# Tuning an antibody against a phage regulatory protein

The target is a regulatory protein from an unclassified Caudoviricetes phage, possibly just one domain of it. The binder is an antibody Fv, numbered sequentially along each chain. Every structure here is computed, and every verdict on binding comes from a prediction rather than a measurement.

Target sequence: MPRLAKSKEDKQRQSLVDAIDLYMIGKIRSGADSRTAARSLGIPYSTLNKRRQNPGSFTLREIQFIANVLNVSVPSLLGEKD

Starting design: VH: EVQLVESGGGLIQPGGSLRLSCVVSGFTSSIYVISWIRQAPGKGLEWVSVIFDLGDTRYADSVKGRFTISRDSSQNTLYLQMNSLRAEDTAVYYCARDVFIFDAWGQGTLVTVSS VL: DIQMTQSPSPLSASVGDRVTITCQASQDDDLSINWYQQKPGKAPKLLIHDTDSLEAGVPSRFSGSGSGTDFTFTISSLQPEDIATYYCQQDDTYPYTFGGGTKVEIK

Computed backbone of the complex, before any changes:
Amino acid sequence: MPRLAKSKEDKQRQSLVDAIDLYMIGKIRSGADSRTAARSLGIPYSTLNKRRQNPGSFTLREIQFIANVLNVSVPSLLGEKD
Amino acid sequence: EVQLVESGGGLIQPGGSLRLSCVVSGFTSSIYVISWIRQAPGKGLEWVSVIFDLGDTRYADSVKGRFTISRDSSQNTLYLQMNSLRAEDTAVYYCARDVFIFDAWGQGTLVTVSS
Amino acid sequence: DIQMTQSPSPLSASVGDRVTITCQASQDDDLSINWYQQKPGKAPKLLIHDTDSLEAGVPSRFSGSGSGTDFTFTISSLQPEDIATYYCQQDDTYPYTFGGGTKVEIK
């Protein structure tokens, strides 16, 4: 079967998850527990894990808050040029 | 696809040393976290050690001071140096990708510590 | 450290039975729990993350639930290929800890 190209939405979802994972790894590396790290993104840890495994489930509010915490624009968070 | 392959297990006498290797491939990011997890024969799973992307390490109390986890970034290889081995260290040793869940595991390498 | 207490261990059941495994955390820290399947001679395989989220390719007969300190893993209709040991795991803080395992056998 031919290889299918990832959709724009798939690439955006992967970009969001990658950004979250890098942030979480950084916080845990510096001594935070997983729950404290997730709270700094404004999301309970169990909810963040659910969202990461199904990124289309992030609400606009959650995405906007995460972008603010990471100090990036929402388009940049989703792997787009500003 | 992410792949992890352990090697270096074998039979060793108490007090001896072994170094385990974990070769990783297929990661889409150069930033990754790897743990060693072990399983004594007929027993459950025990987390042993983690190395973070910048080289920071953490250890289970049962192995602190005896085991050292390290990374050779030039070959995508992680090591577990095991010194002062005891019978209770006998286990299959797995390396696993650690993104808060262990979603990719190697096949394991057996370490037997016996007289 | 967060201790995970898993029961029953072992468990014998017949093909077609509903199988329930429980896992209790020593602390109520808003945990999420992962569930692993380990078949003899194989590495553990992640089945469920975040308490109730099935990994891709995992049959729908597997499910997880729970909150607080009490978590449950269920096989709705046991199949012969489900003979394995099942482990829960907390991922909140190091050391990440596993339950003691539940070996599921066919009667």

The starting design sits on a mostly helical surface. Heavy-chain I31, V33, F52 and F100 cover the target's hydrophobic L22, M24, I25 and I28, while heavy-chain D53 forms a salt bridge with target R29. The light chain offers acidic loops: D92 pairs with target R35, D52 with target K50, and D50 rests against target S46 and N49.

Each candidate is compared with the template, the best design so far.

## 1. Heavy-chain I101Y and light-chain S53D/T93Y

Under heavy-chain I101Y and light-chain S53D/T93Y, the interface is predicted to become weaker. Beforehand, I101 has no steady contact, S53 grazes target K50, and T93 grazes target D33. The candidate cannot be placed reliably on the target, so contacts cannot single out a culprit. The template stays.

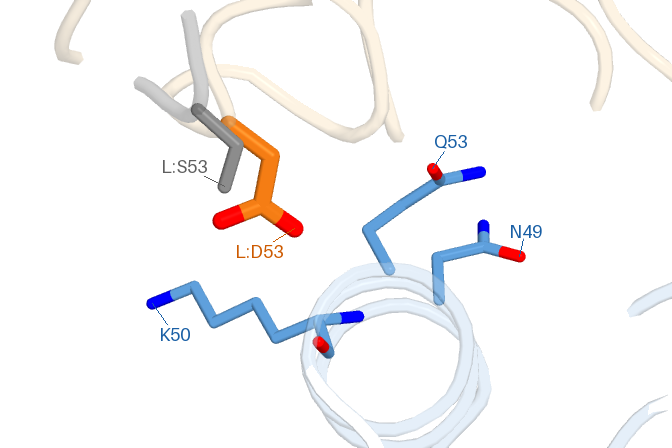
Light-chain S53D, laid onto the earlier pose near target N49, K50 and Q53, with the old side chain gray, the new one orange and the target blue. In every panel, a dashed line is a polar contact in that particular model; the discussion ignores those that don't recur across predictions.

## 2. Light-chain D29L

With D29L applied, predicted binding is enhanced. This CDR-L1 aspartate hydrogen-bonds to target R35 through its backbone, whereas leucine only brushes that arginine. Light-chain D28 takes over the bond, L31 settles against target S46, and D50 gains a hydrogen bond to target N49. The benefit seems to come from how the loop sits. D29L enters the template.

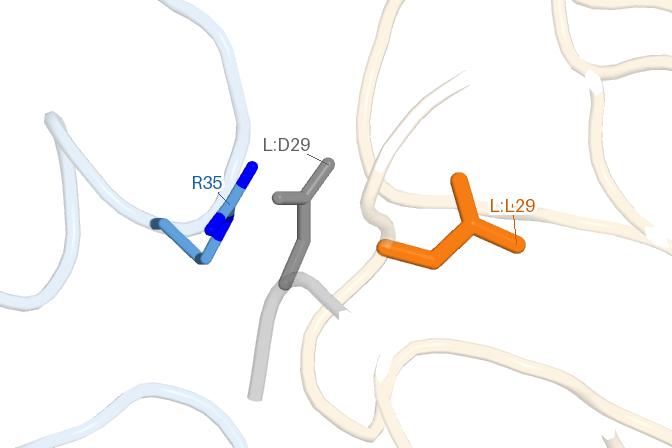
Light-chain D29L beside target R35.

## 3. Light-chain D91N

With D91N, the binder appears in the model to bind much more tightly. In CDR-L3, D91 contacts target S34 and Y45, while N91 keeps just a backbone hydrogen bond to Y45. Neighboring D92 no longer sits close to the like-charged target D33. On the heavy chain, S29 gains a hydrogen bond to target D18, and the V99 backbone gains one to target R52.

Removing a charge while keeping the shape plausibly lets the whole Fv seat better. D91N is carried forward.

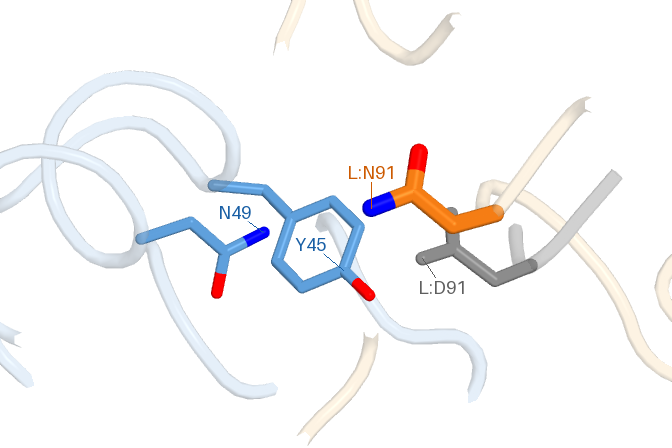
Light-chain D91N with target Y45 and N49.

## 4. Light-chain L29R

The L29R variant's predicted affinity sinks far below the template's. Arginine trades leucine's faint contact with target R35 for a salt bridge to target D33. However, light-chain D92 is again close to D33, and heavy-chain T28, S29 and V99 lose their hydrogen bonds to target Q14, D18 and R52. The new bridge apparently comes with a poorer overall fit, so leucine stays.

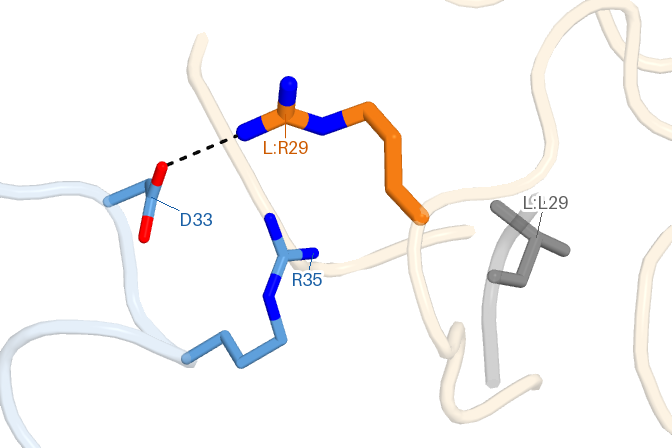
Light-chain L29R with target D33 and R35.

## 5. Heavy-chain D56Y

Following D56Y, the binder is expected to bind about as strongly as before. Either side chain lies against target R29 from CDR-H2. Heavy-chain D53 loses its salt bridge to R29 while S30 gains a hydrogen bond to target D18, and these changes may cancel. The template is unchanged.

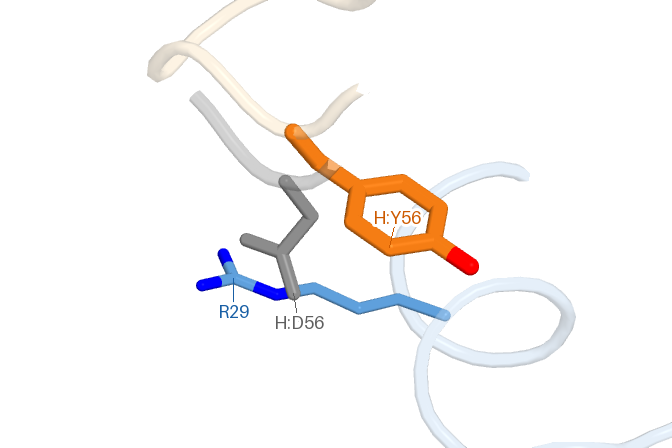
Heavy-chain D56Y against target R29.

## 6. Light-chain L29D

Under L29D, the modelled interface becomes much weaker. Restoring aspartate brings back its backbone hydrogen bond to target R35, but the same heavy-chain bonds vanish as with arginine. Since both charges fare badly, this position seems to favor a neutral, hydrophobic residue that keeps the Fv seated. L29 remains.

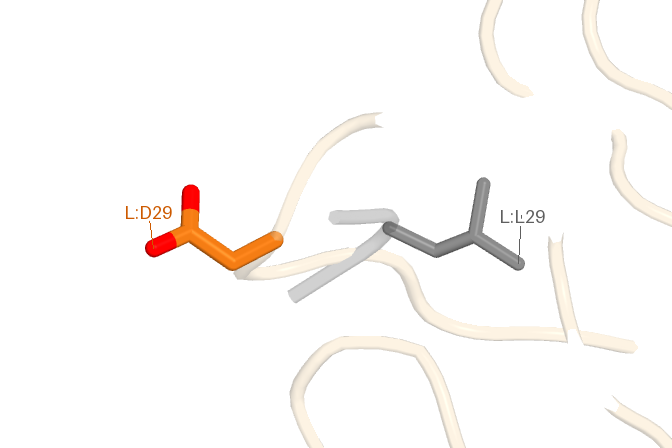
Light-chain L29D, with the old binder laid onto the new pose and no target residue close enough to draw.

## 7. Heavy-chain F100L/I101L and light-chain S53Y

With heavy-chain F100L/I101L and light-chain S53Y applied, binding is predicted to improve. In CDR-H3, F100 spans target M24, I25, I28, Y45 and R52, while the smaller L100 keeps M24 and R52. L101 only skims target Q53, which I101 pressed against. In CDR-L2, Y53 lies against target K50, as serine did.

Heavy-chain I31 and V99 now reach target D21, and V99 also meets target I25, though the bonds to target Q14 and D18 go. This comparison cannot divide the credit, and all three mutations join the template.

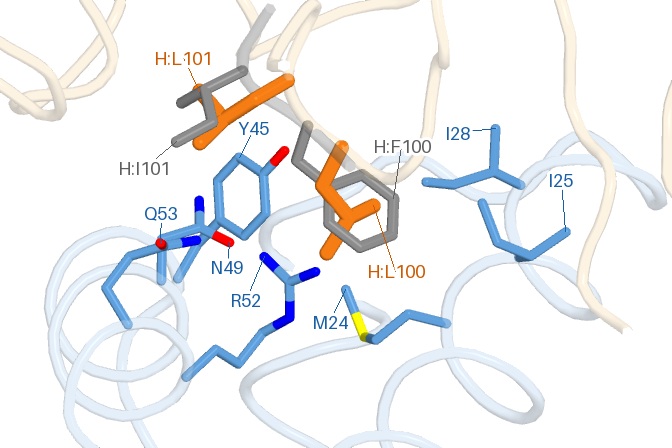
Heavy-chain F100L/I101L among target M24, I25, I28, Y45, N49, R52 and Q53.

## 8. Light-chain D28I

With D28I, the binder is predicted to bind much less tightly. In CDR-L1, D28 holds target R35 with a salt bridge and a backbone hydrogen bond. Isoleucine has no charge to offer and hardly reaches it. Heavy-chain V99 also comes away from target D21 and I25, suggesting that this charge pair steadies the wider interface. D28 stays.

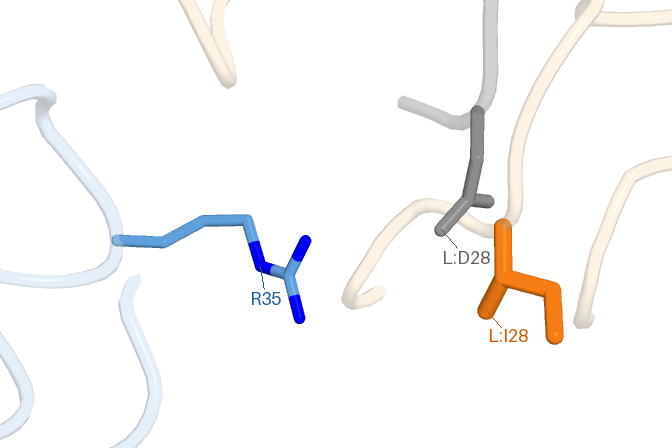
Light-chain D28I beside target R35.

## 9. Light-chain Y96R

The Y96R variant's computed affinity rises above the template's. This CDR-L3 tyrosine makes only glancing contact with target I28, S34 and Y45, and arginine only with Y45. Heavy-chain L100 gains contact with target I25, and light-chain D50 hydrogen-bonds to target S46. Arginine forms no salt bridge with the target, so the benefit is probably indirect. Y96R is kept.

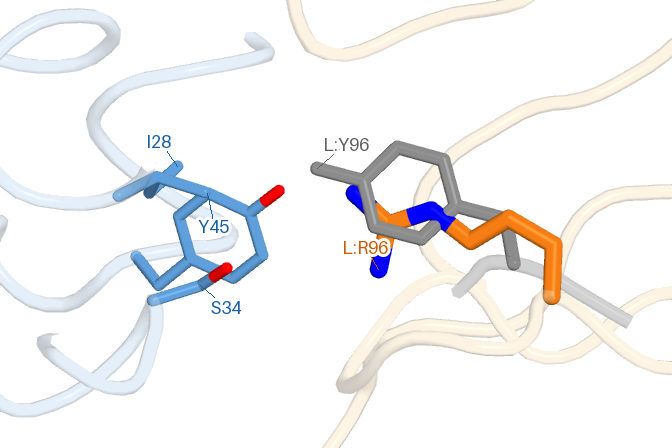
Light-chain Y96R near target I28, S34 and Y45.

## 10. Light-chain Y53S

Following Y53S, the binder is expected to bind more weakly. Tyrosine covers target K50 and Q53, while serine reaches only K50, and light-chain D50 loses hydrogen bonds to target S46 and K50. This reversal isolates one mutation from candidate 7 and suggests that the broad ring helps by lying along those long side chains. Y53 remains.

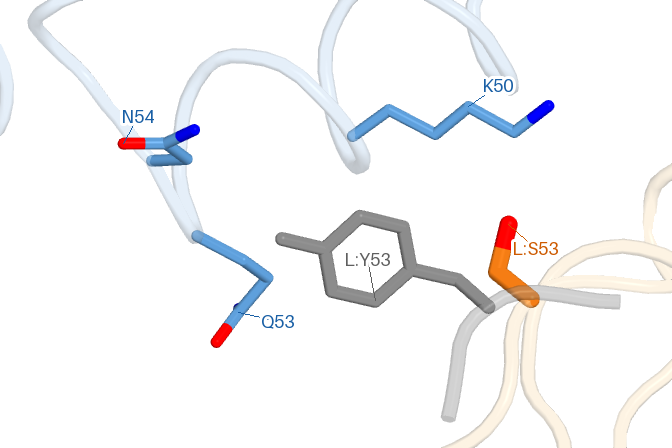
Light-chain Y53S with target K50, Q53 and N54.

## 11. Heavy-chain D56E

Under D56E, the predicted interface is neither stronger nor weaker. Glutamate rests against target R29 just as aspartate does, and nothing else shifts. Together with D56Y, this points to a tolerant position. The template keeps D56.

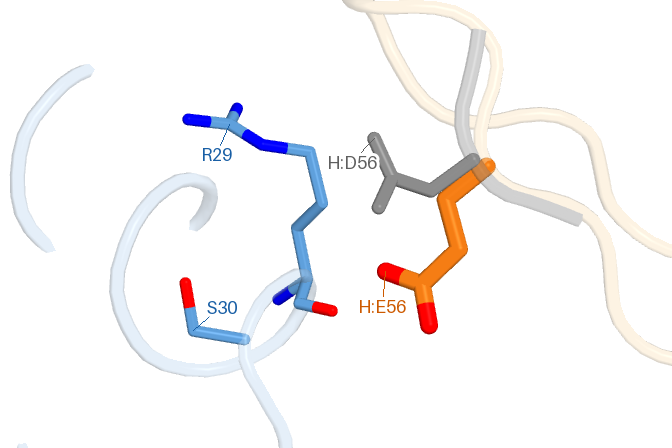
Heavy-chain D56E near target R29 and S30.

## 12. Heavy-chain D98E

With D98E applied, predicted binding is sharply reduced. D98 only grazes target I25, and E98 has no steady contact. Yet neighboring V99 loses both its contact with I25 and its backbone bond to target R52. The shorter acid may help shape CDR-H3, a job that an extra methylene could upset. D98 stays.

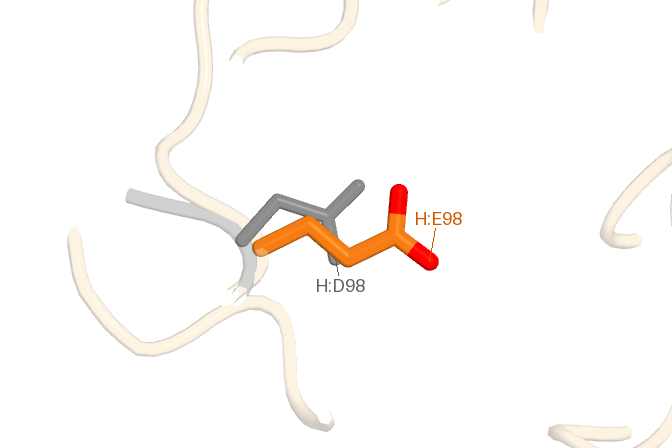
Heavy-chain D98E, with no target residue close enough to draw.

## 13. Light-chain A56Q

With A56Q, the modelled binder appears to bind just as tightly. Neither residue makes steady contact with the target from this CDR-L2 position, which probably explains the indifference. The template is unchanged.

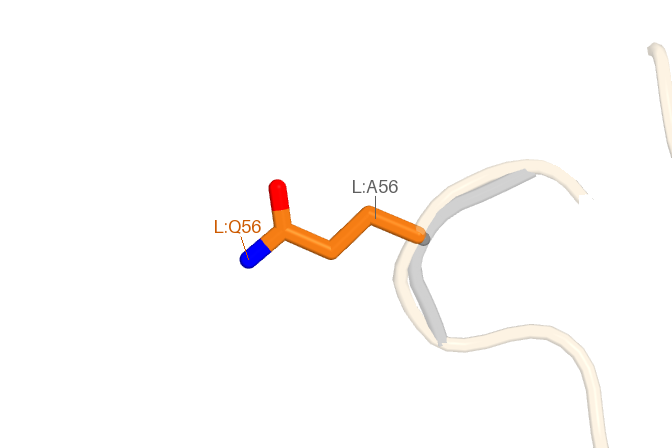
Light-chain A56Q, with no target residue near enough to show.

## 14. Light-chain L31I

The L31I variant's predicted affinity falls far below the template's. Leucine in CDR-L1 rests on target S46, and isoleucine touches target Y45 as well. But light-chain S32 loses Y45, D92 again approaches target D33, and heavy-chain V99 and L100 lose their hold on target R52. Branching next to the backbone may push the loop out of place. L31 is retained.

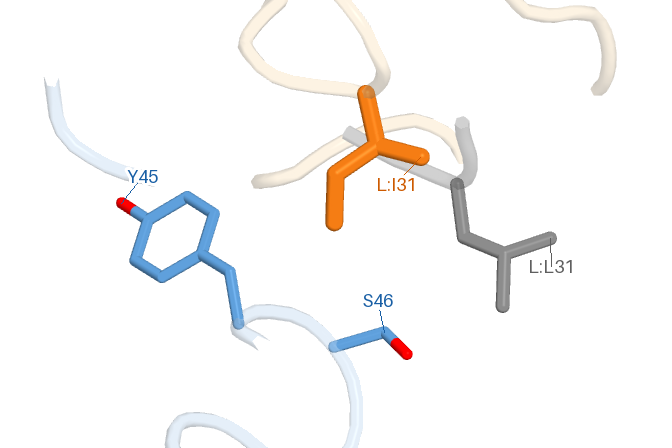
Light-chain L31I with target Y45 and S46.

## 15. Heavy-chain L100V

Following L100V, the binder is predicted to bind much more weakly. Leucine reaches target M24, I25 and R52. Valine keeps R52 but trades the hydrophobic pair for target Y45 and N49, and the bond from heavy-chain V99 to R52 disappears. Valine is probably too short to reach the hydrophobic patch from the same loop position. L100 stays.

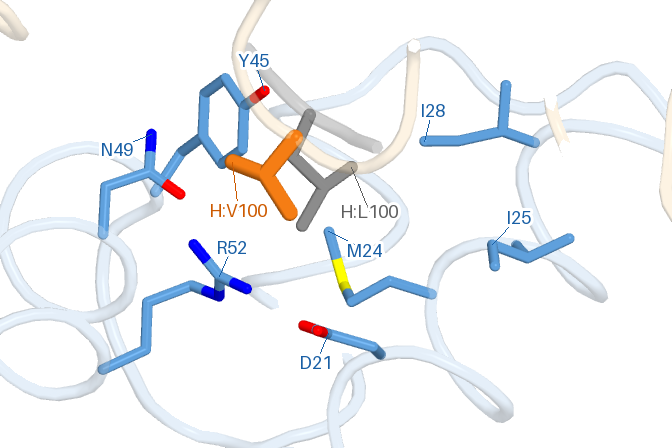
Heavy-chain L100V among target D21, M24, I25, I28, Y45, N49 and R52.

## What this target wants

The best design is candidate 9, carrying heavy-chain F100L/I101L and light-chain D29L/S53Y/D91N/Y96R. Its interface is modelled with confidence, and its predicted binding is far better than the starting design's.

Final design: VH: EVQLVESGGGLIQPGGSLRLSCVVSGFTSSIYVISWIRQAPGKGLEWVSVIFDLGDTRYADSVKGRFTISRDSSQNTLYLQMNSLRAEDTAVYYCARDVLLFDAWGQGTLVTVSS VL: DIQMTQSPSPLSASVGDRVTITCQASQDLDLSINWYQQKPGKAPKLLIHDTDYLEAGVPSRFSGSGSGTDFTFTISSLQPEDIATYYCQQNDTYPRTFGGGTKVEIK

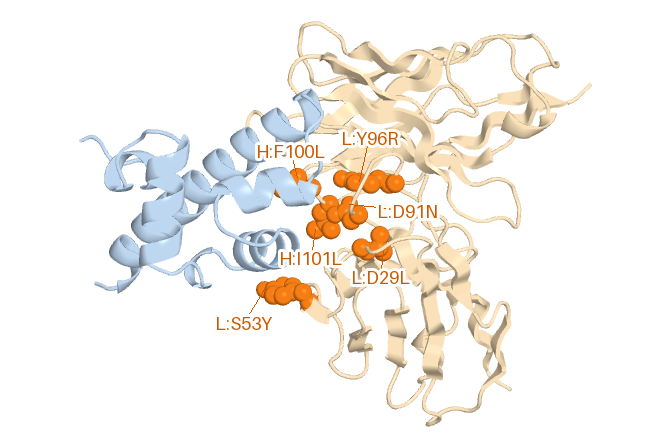
The final complex, with the target pale blue, the binder pale orange and side chains that differ from the start as orange spheres.

The predictions favor hydrophobic cover for target L22, M24, I25 and I28, supplied by heavy-chain I31, V33, F52, V99 and L100. Position 100 needs more reach than valine offers. Around that patch, acids meet the target's positive charges: light-chain D28 and D92 at R35, light-chain D52 at K50, and heavy-chain D53 at R29. Light-chain D50 bonds to target S46 and N49, and the ring of light-chain Y53 covers target K50 and Q53.

Residues with little direct contact matter too. The predictions favor light-chain L29, neutral N91 and R96, along with heavy-chain D98, while position 56 on either chain tolerates the changes tried.

They argue against either charge at light-chain 29, losing the acid at light-chain 28, isoleucine at light-chain 31 and a longer acid at heavy-chain 98. Most large predicted losses also break the heavy-chain V99 backbone bond to target R52, so a new local contact is worth little if CDR-H3 slips.